Side-chain replacements in a minibinder against 3-dehydroquinate dehydratase

The target was 3-dehydroquinate dehydratase from Halorhodospira halophila.

Target sequence: MPKLLLLHGPNLNRLGTREPERYGRLTLQDIETRLRSICDAAGVQLCSAQSNHEGELIDRIHAAADEGVEFIVINPAALTHTSVGLRDALLAVALPFIEVHLSNVHAREAFRQHSYLSDIAEGVITGLGADGYDFAARAAIRRMGGQA

Starting binder sequence: GLEEEIEIDLGFDENDTYDDMIEKIEKRIEEEKKKGNEGLVQNLEILLRMAKYAKKNGIEPTAVIVIFEYEGEAKQLRLPKRKR

Backbone model:
Amino acid sequence: MPKLLLLHGPNLNRLGTREPERYGRLTLQDIETRLRSICDAAGVQLCSAQSNHEGELIDRIHAAADEGVEFIVINPAALTHTSVGLRDALLAVALPFIEVHLSNVHAREAFRQHSYLSDIAEGVITGLGADGYDFAARAAIRRMGGQA
Amino acid sequence: GLEEEIEIDLGFDENDTYDDMIEKIEKRIEEEKKKGNEGLVQNLEILLRMAKYAKKNGIEPTAVIVIFEYEGEAKQLRLPKRKR
């Protein structure tokens, strides 16, 4: 049974109430429900985790390799701009992943222009709000050999 | 592939090397900077980093993609799967 891991970085536990005009009103549970439906239809097991702590996300990535996860969809939030540790964890397990962001070019701080993950990802999806996750999940399933 | 996105044409030829594609992406970045299209520039720069990494490491099992919102629509930038 193919396994897909959905990872959420810092502050995404507040999605749905934080800056809704920028990030929308859907919660993480709403997103996970949608993706579980997509994965179930394709015979893929969805696992998910959220953490505000870099080390917990790193540990979860390592555990994913031990659990036989085949693909990762990650919204690393701000850690994409700061975390060599997260980058190195993804390289160490060598699992393919798609990087997702809710907003893109409308976040204008200079530090948001650089990503430590984008150059090693299978793909990057940005600025589509919650729909970006649907695109990511379907792309991951296809790359795992499924139909989505 | 991905539904409901529109691919932006970068002018790649089927015979382009990674060097040819990287040069074309860099040229498009300069053109779009002159037009003030910062959103497109940012996503072209993501594709450029992915292309350089793929070249360095010979990563070709699937095409490299960037999907993003631009001008109210989902857009796609894609490096085609390279034949060996």
């Amino acid at each position: 049974m193919p396994k897909l891991l959905l990872l959420h970085g810092p502050n995404l536990n507040r999605l749905g109430t934080r800056e809704p005009e920028r990030y929308g009103r859907l919660t993480l549970q709403d997103i996970e429900t949608r993706l579980r439906s997509i994965c179930d239809a394709a015979g893929v097991q969805l696992c998910s985790a959220q953490s505000n702590h870099e080390g917990e996300l790193i540990d979860r990535i390592h555990a994913a390799a031990d659990e036989g996860v085949e693909f990762i969809v990650i919204n690393p939030a701000a850690l994409t701009h700061t975390s060599v540790g997260l980058r190195d964890a993804l390289l160490a397990v060598a699992l393919p992943f798609i990087e997702v962001h809710l907003s893109n070019v409308h976040a204008r701080e200079a530090f948001r222009q650089h990503s430590y993950l984008s150059d090693i990802a299978e793909g990057v999806i940005t600025g589509l709000g919650a729909d970006g996750y649907d695109f990511a999940a379907r792309a991951a399933i296809r790359r795992m050999g499924g139909q989505a | 592939g991905l539904e409901e996105e529109i691919e932006i044409d970068l002018g790649f030829d089927e015979n382009d090397t990674y060097d040819d594609m990287i040069e074309k992406i860099e040229k498009r970045i300069e053109e779009e900077k002159k037009k003030g299209n910062e959103g497109l520039v940012q996503n072209l720069e993501i594709l450029l980093r992915m292309a350089k990494y793929a070249k360095k490491n010979g990563i070709e099992p699937t095409a490299v993609i960037v999907i993003f919102e631009y001008e109210g629509e989902a857009k796609q930038l894609r490096l085609p799967k390279r034949k060996r």

All structures and binding changes described here were predicted by computation, and none was measured.

The first mutant carried I67F, in the binder's first strand. In the starting design, which served as the initial reference, Ile67 made backbone hydrogen bonds with target Val124 and Thr126 and rested against target Ile125. For I67F, the model expected binding to fall, and the reference was kept. The mutant could not be placed reliably on the target, so it was only an inference that the rigid ring fitted poorly beside the paired strands.

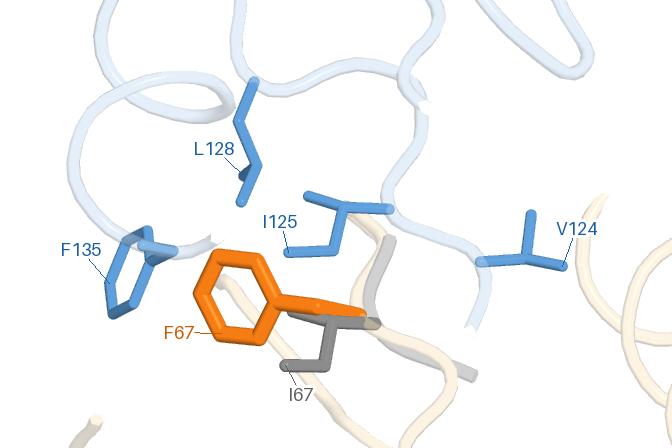
I67F laid onto the reference pose near target Val124, Ile125, Leu128 and Phe135, with the old side chain gray, the new one orange and target residues blue. Throughout, dashed lines are the polar contacts of just the one model drawn; the text goes by what most predictions agree on, which may be fewer bonds.

A63E changed the loop leading into that strand, where the backbone of binder Ala63 was hydrogen-bonded to target Arg143. Our calculations indicated that A63E strongly favored complex formation, and this mutant became the reference. The backbone bond persisted, and contacts appeared elsewhere: binder Glu5 formed a salt bridge with target Arg142, while binder Val64 and Glu69 met target Glu122 and Leu128, respectively. An acid near the target's arginines plausibly helped the whole strand settle.

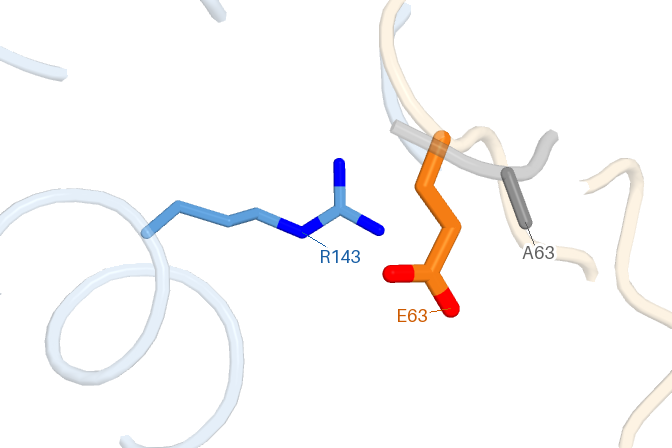
The binder's A63E replacement beside target Arg143.

V64N altered the first strand, where binder Val64 lay against target Glu122. What V64N did to predicted binding was weaken it greatly, and valine stayed. No dependable model of the complex emerged. Valine favors an extended backbone much more than asparagine does, so the replacement may have unsettled the strand.

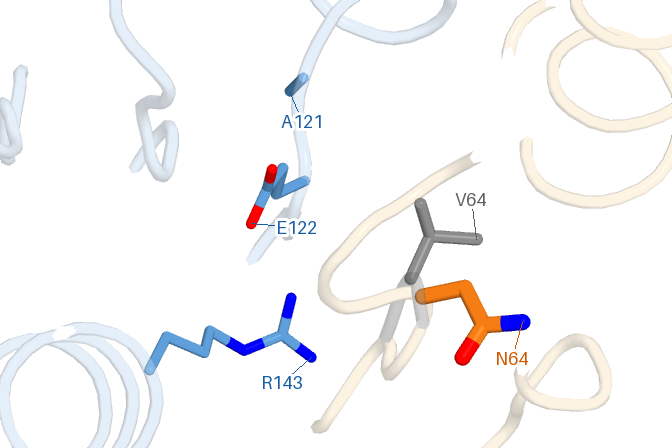
V64N superimposed on the reference pose, with target Ala121, Glu122 and Arg143.

One residue along, I65A shortened binder Ile65, whose backbone paired with target Glu122 and Val124. The model expected binding to drop, and the replacement was set aside. Alanine preserved the pairing. Binder Met50 gained contact with target Ser118, and binder Glu69 with target Gly127, while the salt bridge to target Arg142 disappeared. Because the backbone bonds survived, the cost may have come from losing isoleucine's bulk or its preference for strands.

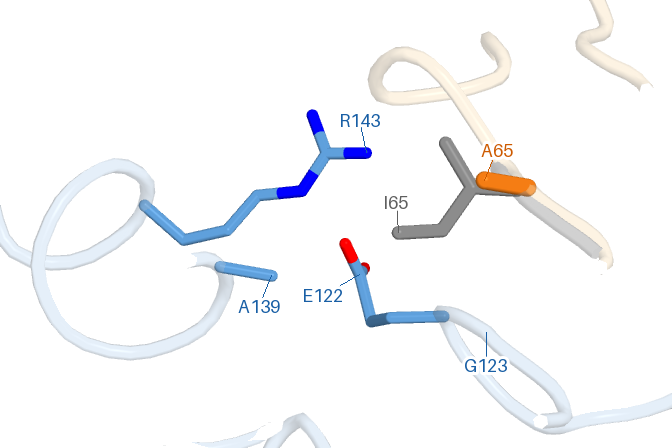
I65A among target Glu122, Gly123, Ala139 and Arg143.

E63P replaced the binder's loop glutamate, whose backbone bonded to target Arg143. The calculations indicated that E63P strongly disfavored complex formation, so Glu63 remained. Proline kept the backbone bond, but the bridge from binder Glu5 to target Arg142 was lost. Alanine, glutamate and proline had all made that backbone bond, which pointed to charge as glutamate's likely advantage.

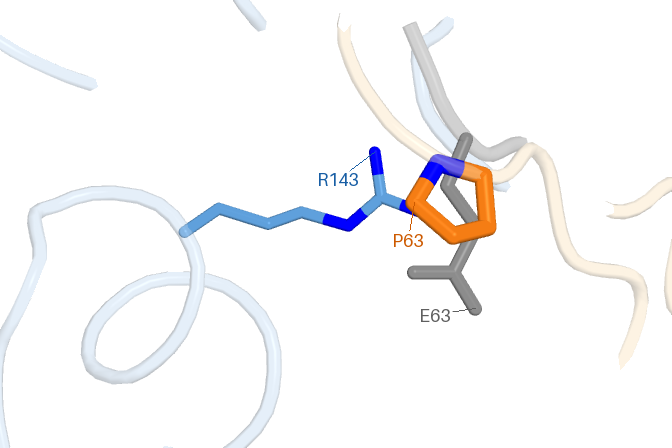
E63P next to target Arg143.

Q42H lay in the binder's second helix, where Gln42 leaned on target His106. Its predicted effect was to leave binding about as it was, and the reference stood. His42 only grazed target Val105, and the bridge from binder Glu5 to target Arg142 again vanished. Neither that bridge nor the glutamine's contact therefore seemed essential.

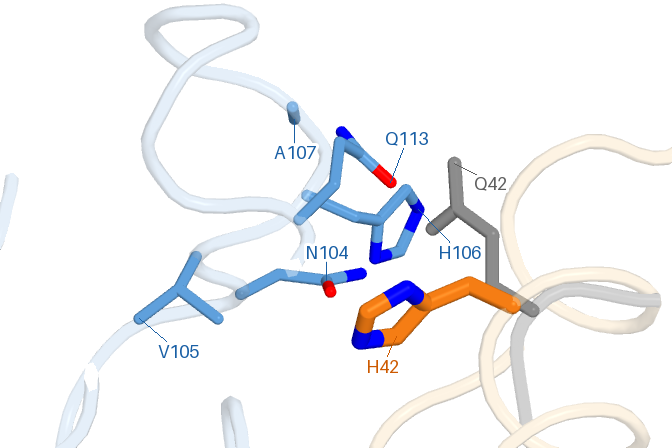
Q42H with target Asn104, Val105, His106, Ala107 and Gln113.

E5P changed the binder's N-terminal loop, where Glu5 touched target Phe135 as well as pairing with target Arg142. For E5P, the model expected binding to rise, and the mutant became the reference, carrying A63E+E5P. Pro5 sat against target Phe135, while binder Glu4 took over the salt bridge. A nonpolar side chain probably made a better neighbor for the aromatic ring than a charged one had.

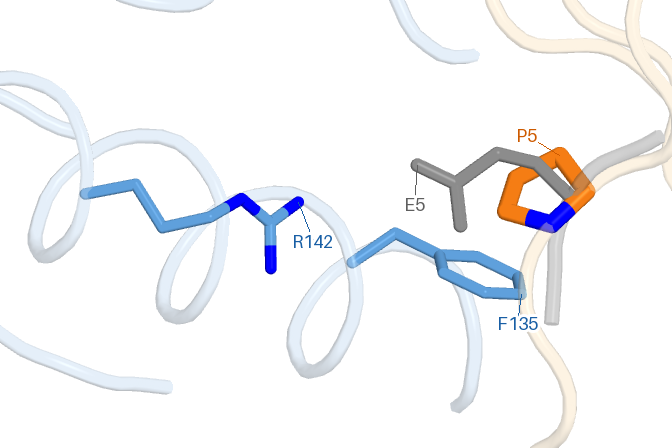
E5P beside target Phe135 and Arg142.

I67W returned to binder Ile67, which now contacted target Ile125 and Phe135 while pairing with the target strand. Our calculations indicated that I67W heavily disfavored the complex, and it was dropped. Tryptophan retained those contacts, but the binder shifted. Its Glu4, Glu69 and Ala74 parted from target Arg142, Leu128 and Phe135, respectively. Together with I67F, this suggested a site too tight for an aromatic ring. A residue can keep its own partners while pulling others away from theirs.

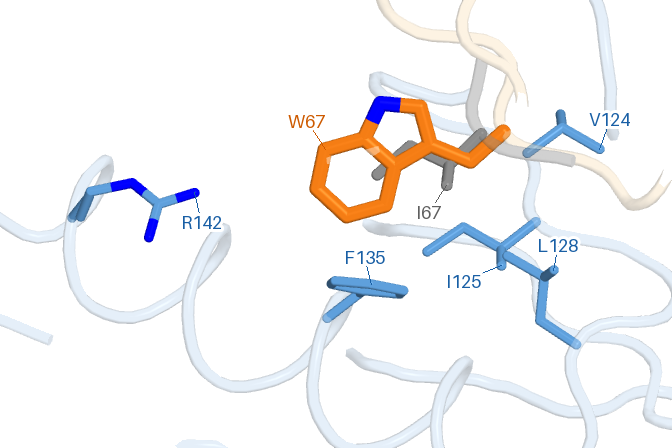
I67W among target Val124, Ile125, Leu128, Phe135 and Arg142.

The next mutant combined R49Y+E63D. Binder Arg49, in the second helix, only brushed target Asp119, while binder Glu63 by now held target Arg143 through both a backbone bond and a salt bridge. What the pair did to computed binding was leave it essentially unchanged, and neither was adopted. Tyr49 remained marginal, and Asp63 kept both interactions. Either acid appeared to serve at position 63, although the replacements were not tested separately.

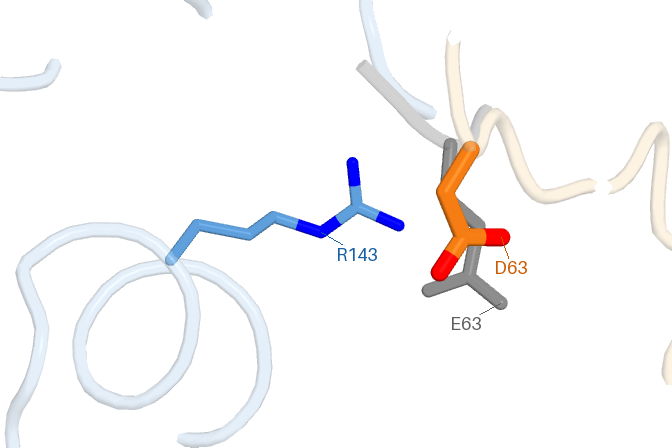
The E63D replacement with target Arg143.

P5I exchanged the binder proline that rested on target Phe135. The model expected binding to hold, and proline stayed. Ile5 contacted the same ring, although binder Leu2 lost target Asp134 and binder Glu4 lost its bridge to target Arg142. Since isoleucine did about as well, the earlier gain probably owed more to nonpolar character than to proline's rigidity.

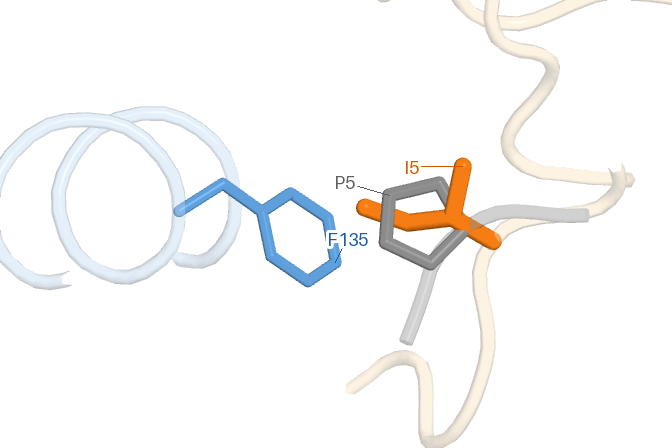
P5I against target Phe135.

I46V+V66W altered two binder residues near target Val124: Ile46 in the second helix pressed against it, and Val66 in the first strand scarcely reached it. By our calculations, the combination strongly disfavored complex formation, and the reference was retained. The model found no trustworthy placement for the mutant. A bulky tryptophan could have obstructed the interface, or the shorter valine could have left a gap, and this mutant alone could not distinguish the two.

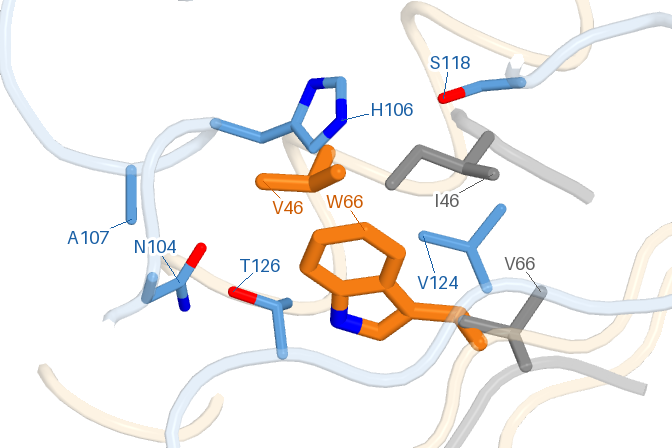
I46V+V66W with target Asn104, His106, Ala107, Ser118, Val124 and Thr126.

E69R reversed a charge in the first strand, where binder Glu69 lay on target Leu128. Its predicted effect was to weaken binding sharply, so glutamate was kept. Yet Arg69 still touched target Leu128, paired its backbone with target Thr126 and hydrogen-bonded to the backbone of target Gly127. These contacts did not explain the loss.

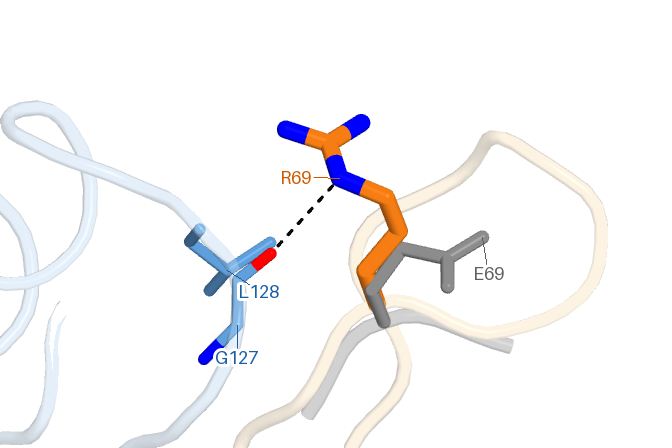
E69R near target Gly127 and Leu128.

G39I+A54R enlarged two residues of the binder's second helix, neither of which had a consistent contact with the target. The model expected binding to rise, and both replacements joined the reference. Ile39 only skimmed target Asn104, whereas Arg54 hydrogen-bonded to the backbone of target Asp119 and Ala121. Arginine's long reach and hydrogen-bond donors suit exposed carbonyl oxygens, which offered one explanation, but neither replacement was tried alone and the credit belonged to the pair.

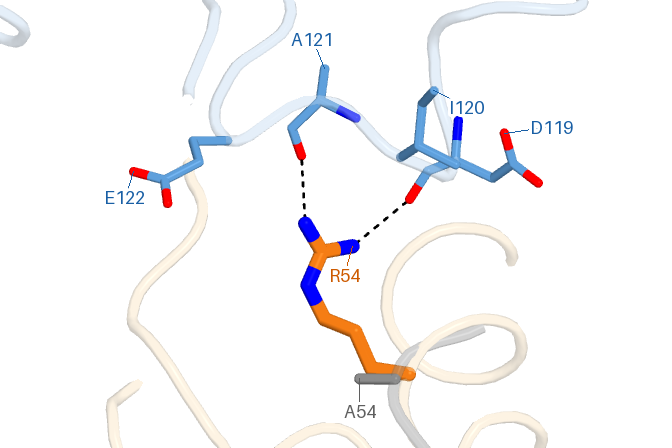
A54R alongside target Asp119, Ile120, Ala121 and Glu122.

E4P removed the binder loop glutamate that formed a salt bridge with target Arg142. The calculations indicated that E4P was roughly neutral toward complex formation, and it was not carried forward. Pro4 made only a glancing contact with target Phe135. As with P5I, the bridge seemed dispensable, perhaps because water competes well for charges on a loop.

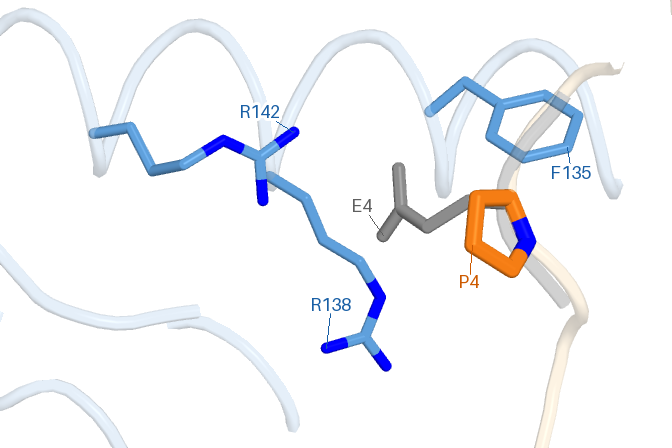
E4P with target Phe135, Arg138 and Arg142.

L2Y lay in the same loop, where binder Leu2 nestled against target Asp131, Asp134 and Phe135. What it did to modelled binding was leave it much the same, and leucine stayed. Tyr2 touched target Leu128, Asp131 and Phe135 and added a backbone hydrogen bond to that aspartate. The chain end apparently had room for a ring, trading one set of contacts for a comparable one.

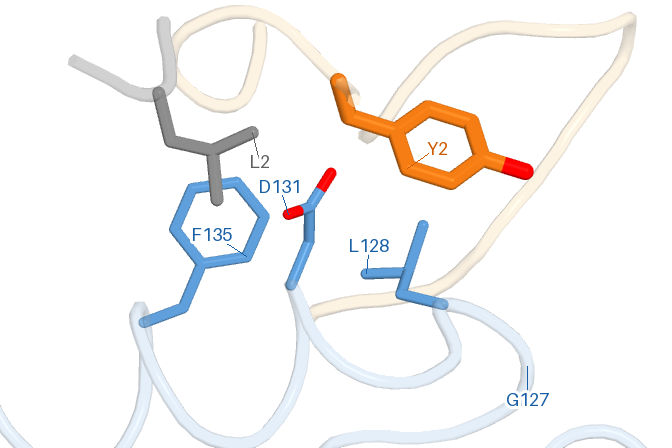
L2Y with the earlier binder laid onto the new pose, near target Gly127, Leu128, Asp131 and Phe135.

Q42R+M50E changed the second helix, where binder Gln42 contacted target His106 and binder Met50 stretched across target Asp119, Ala121 and Gly123. The model expected binding to fall steeply, and both were discarded. Arg42 hardly reached target Ala107, Glu50 retained only target Asp119, and binder Val64 lost target Glu122. Putting an acid in place of a nonpolar side chain beside an aspartate was plausibly costly, though a contribution from Q42R could not be excluded.

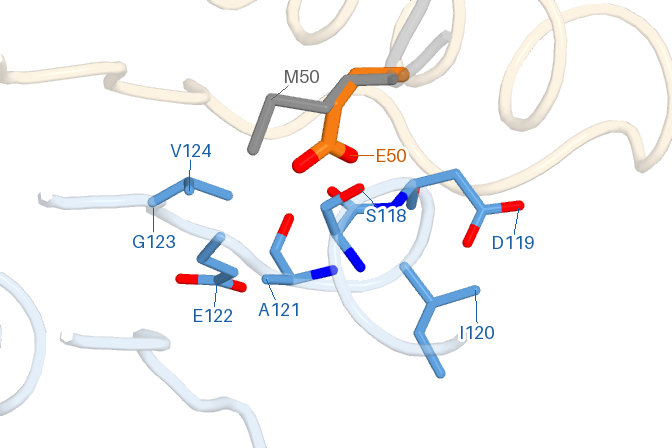
M50E beside the target stretch from Ser118 to Val124.

I46V, on its own, trimmed the binder helix residue that pressed on target Val124. Our calculations indicated that it was about neutral toward complex formation, and the reference stood. Val46 maintained the contact despite having one carbon fewer. The large predicted loss with I46V+V66W therefore probably came from the tryptophan, alone or in combination.

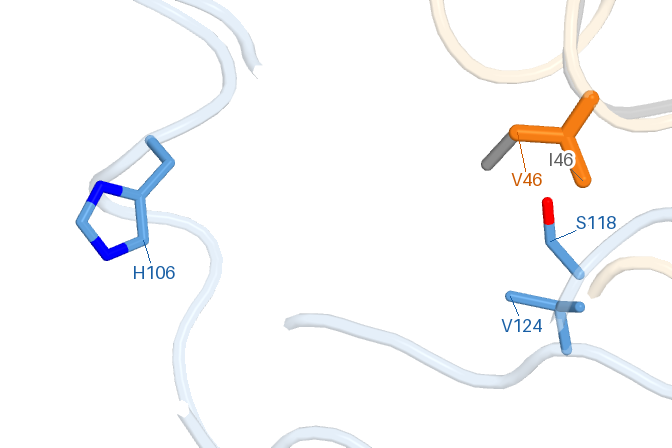
I46V with target His106, Ser118 and Val124.

The best design of the series carried E5P+G39I+A54R+A63E. It ranked far above the start in predicted binding, and its interface was modelled with confidence.

Final binder sequence: GLEEPIEIDLGFDENDTYDDMIEKIEKRIEEEKKKGNEILVQNLEILLRMAKYRKKNGIEPTEVIVIFEYEGEAKQLRLPKRKR

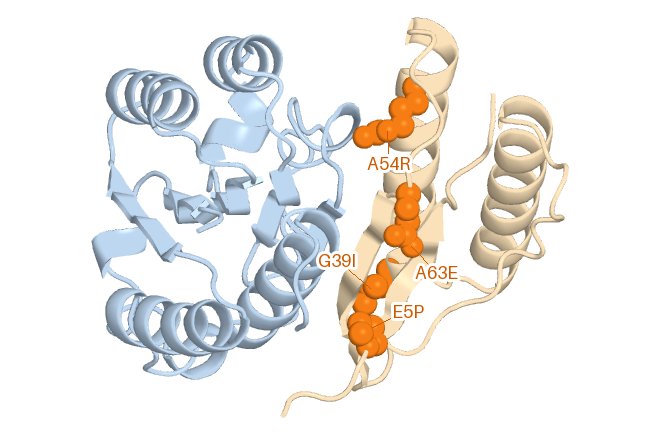
The whole final complex, with the target pale blue, the binder pale orange and the side chains that differ from the start as orange spheres.

Against this target, the predictions favored a binder strand whose backbone paired with target Glu122, Val124 and Thr126. Branched nonpolar residues suited that strand, as with Val64, Ile65 and Ile67, and glutamate was much preferred to arginine at position 69. Just before the strand, the predictions favored an acid at position 63, near target Arg143, and in the N-terminal loop a nonpolar residue at position 5, against target Phe135. On the binder's second helix, the favored arrangement had isoleucine or valine at 46, Met50 and Tyr53 lying around target Asp119, and Ile39 together with Arg54, the latter reaching the target backbone.

Binder positions 2, 4 and 42 tolerated the single replacements tried, and salt bridges to target Arg142 appeared optional. The predictions argued against aromatic rings at binder position 67, asparagine at 64, alanine at 65 and loss of the acid at 63. Less certainly, since each was tested only in a pair, they also argued against tryptophan at 66 and glutamate at 50.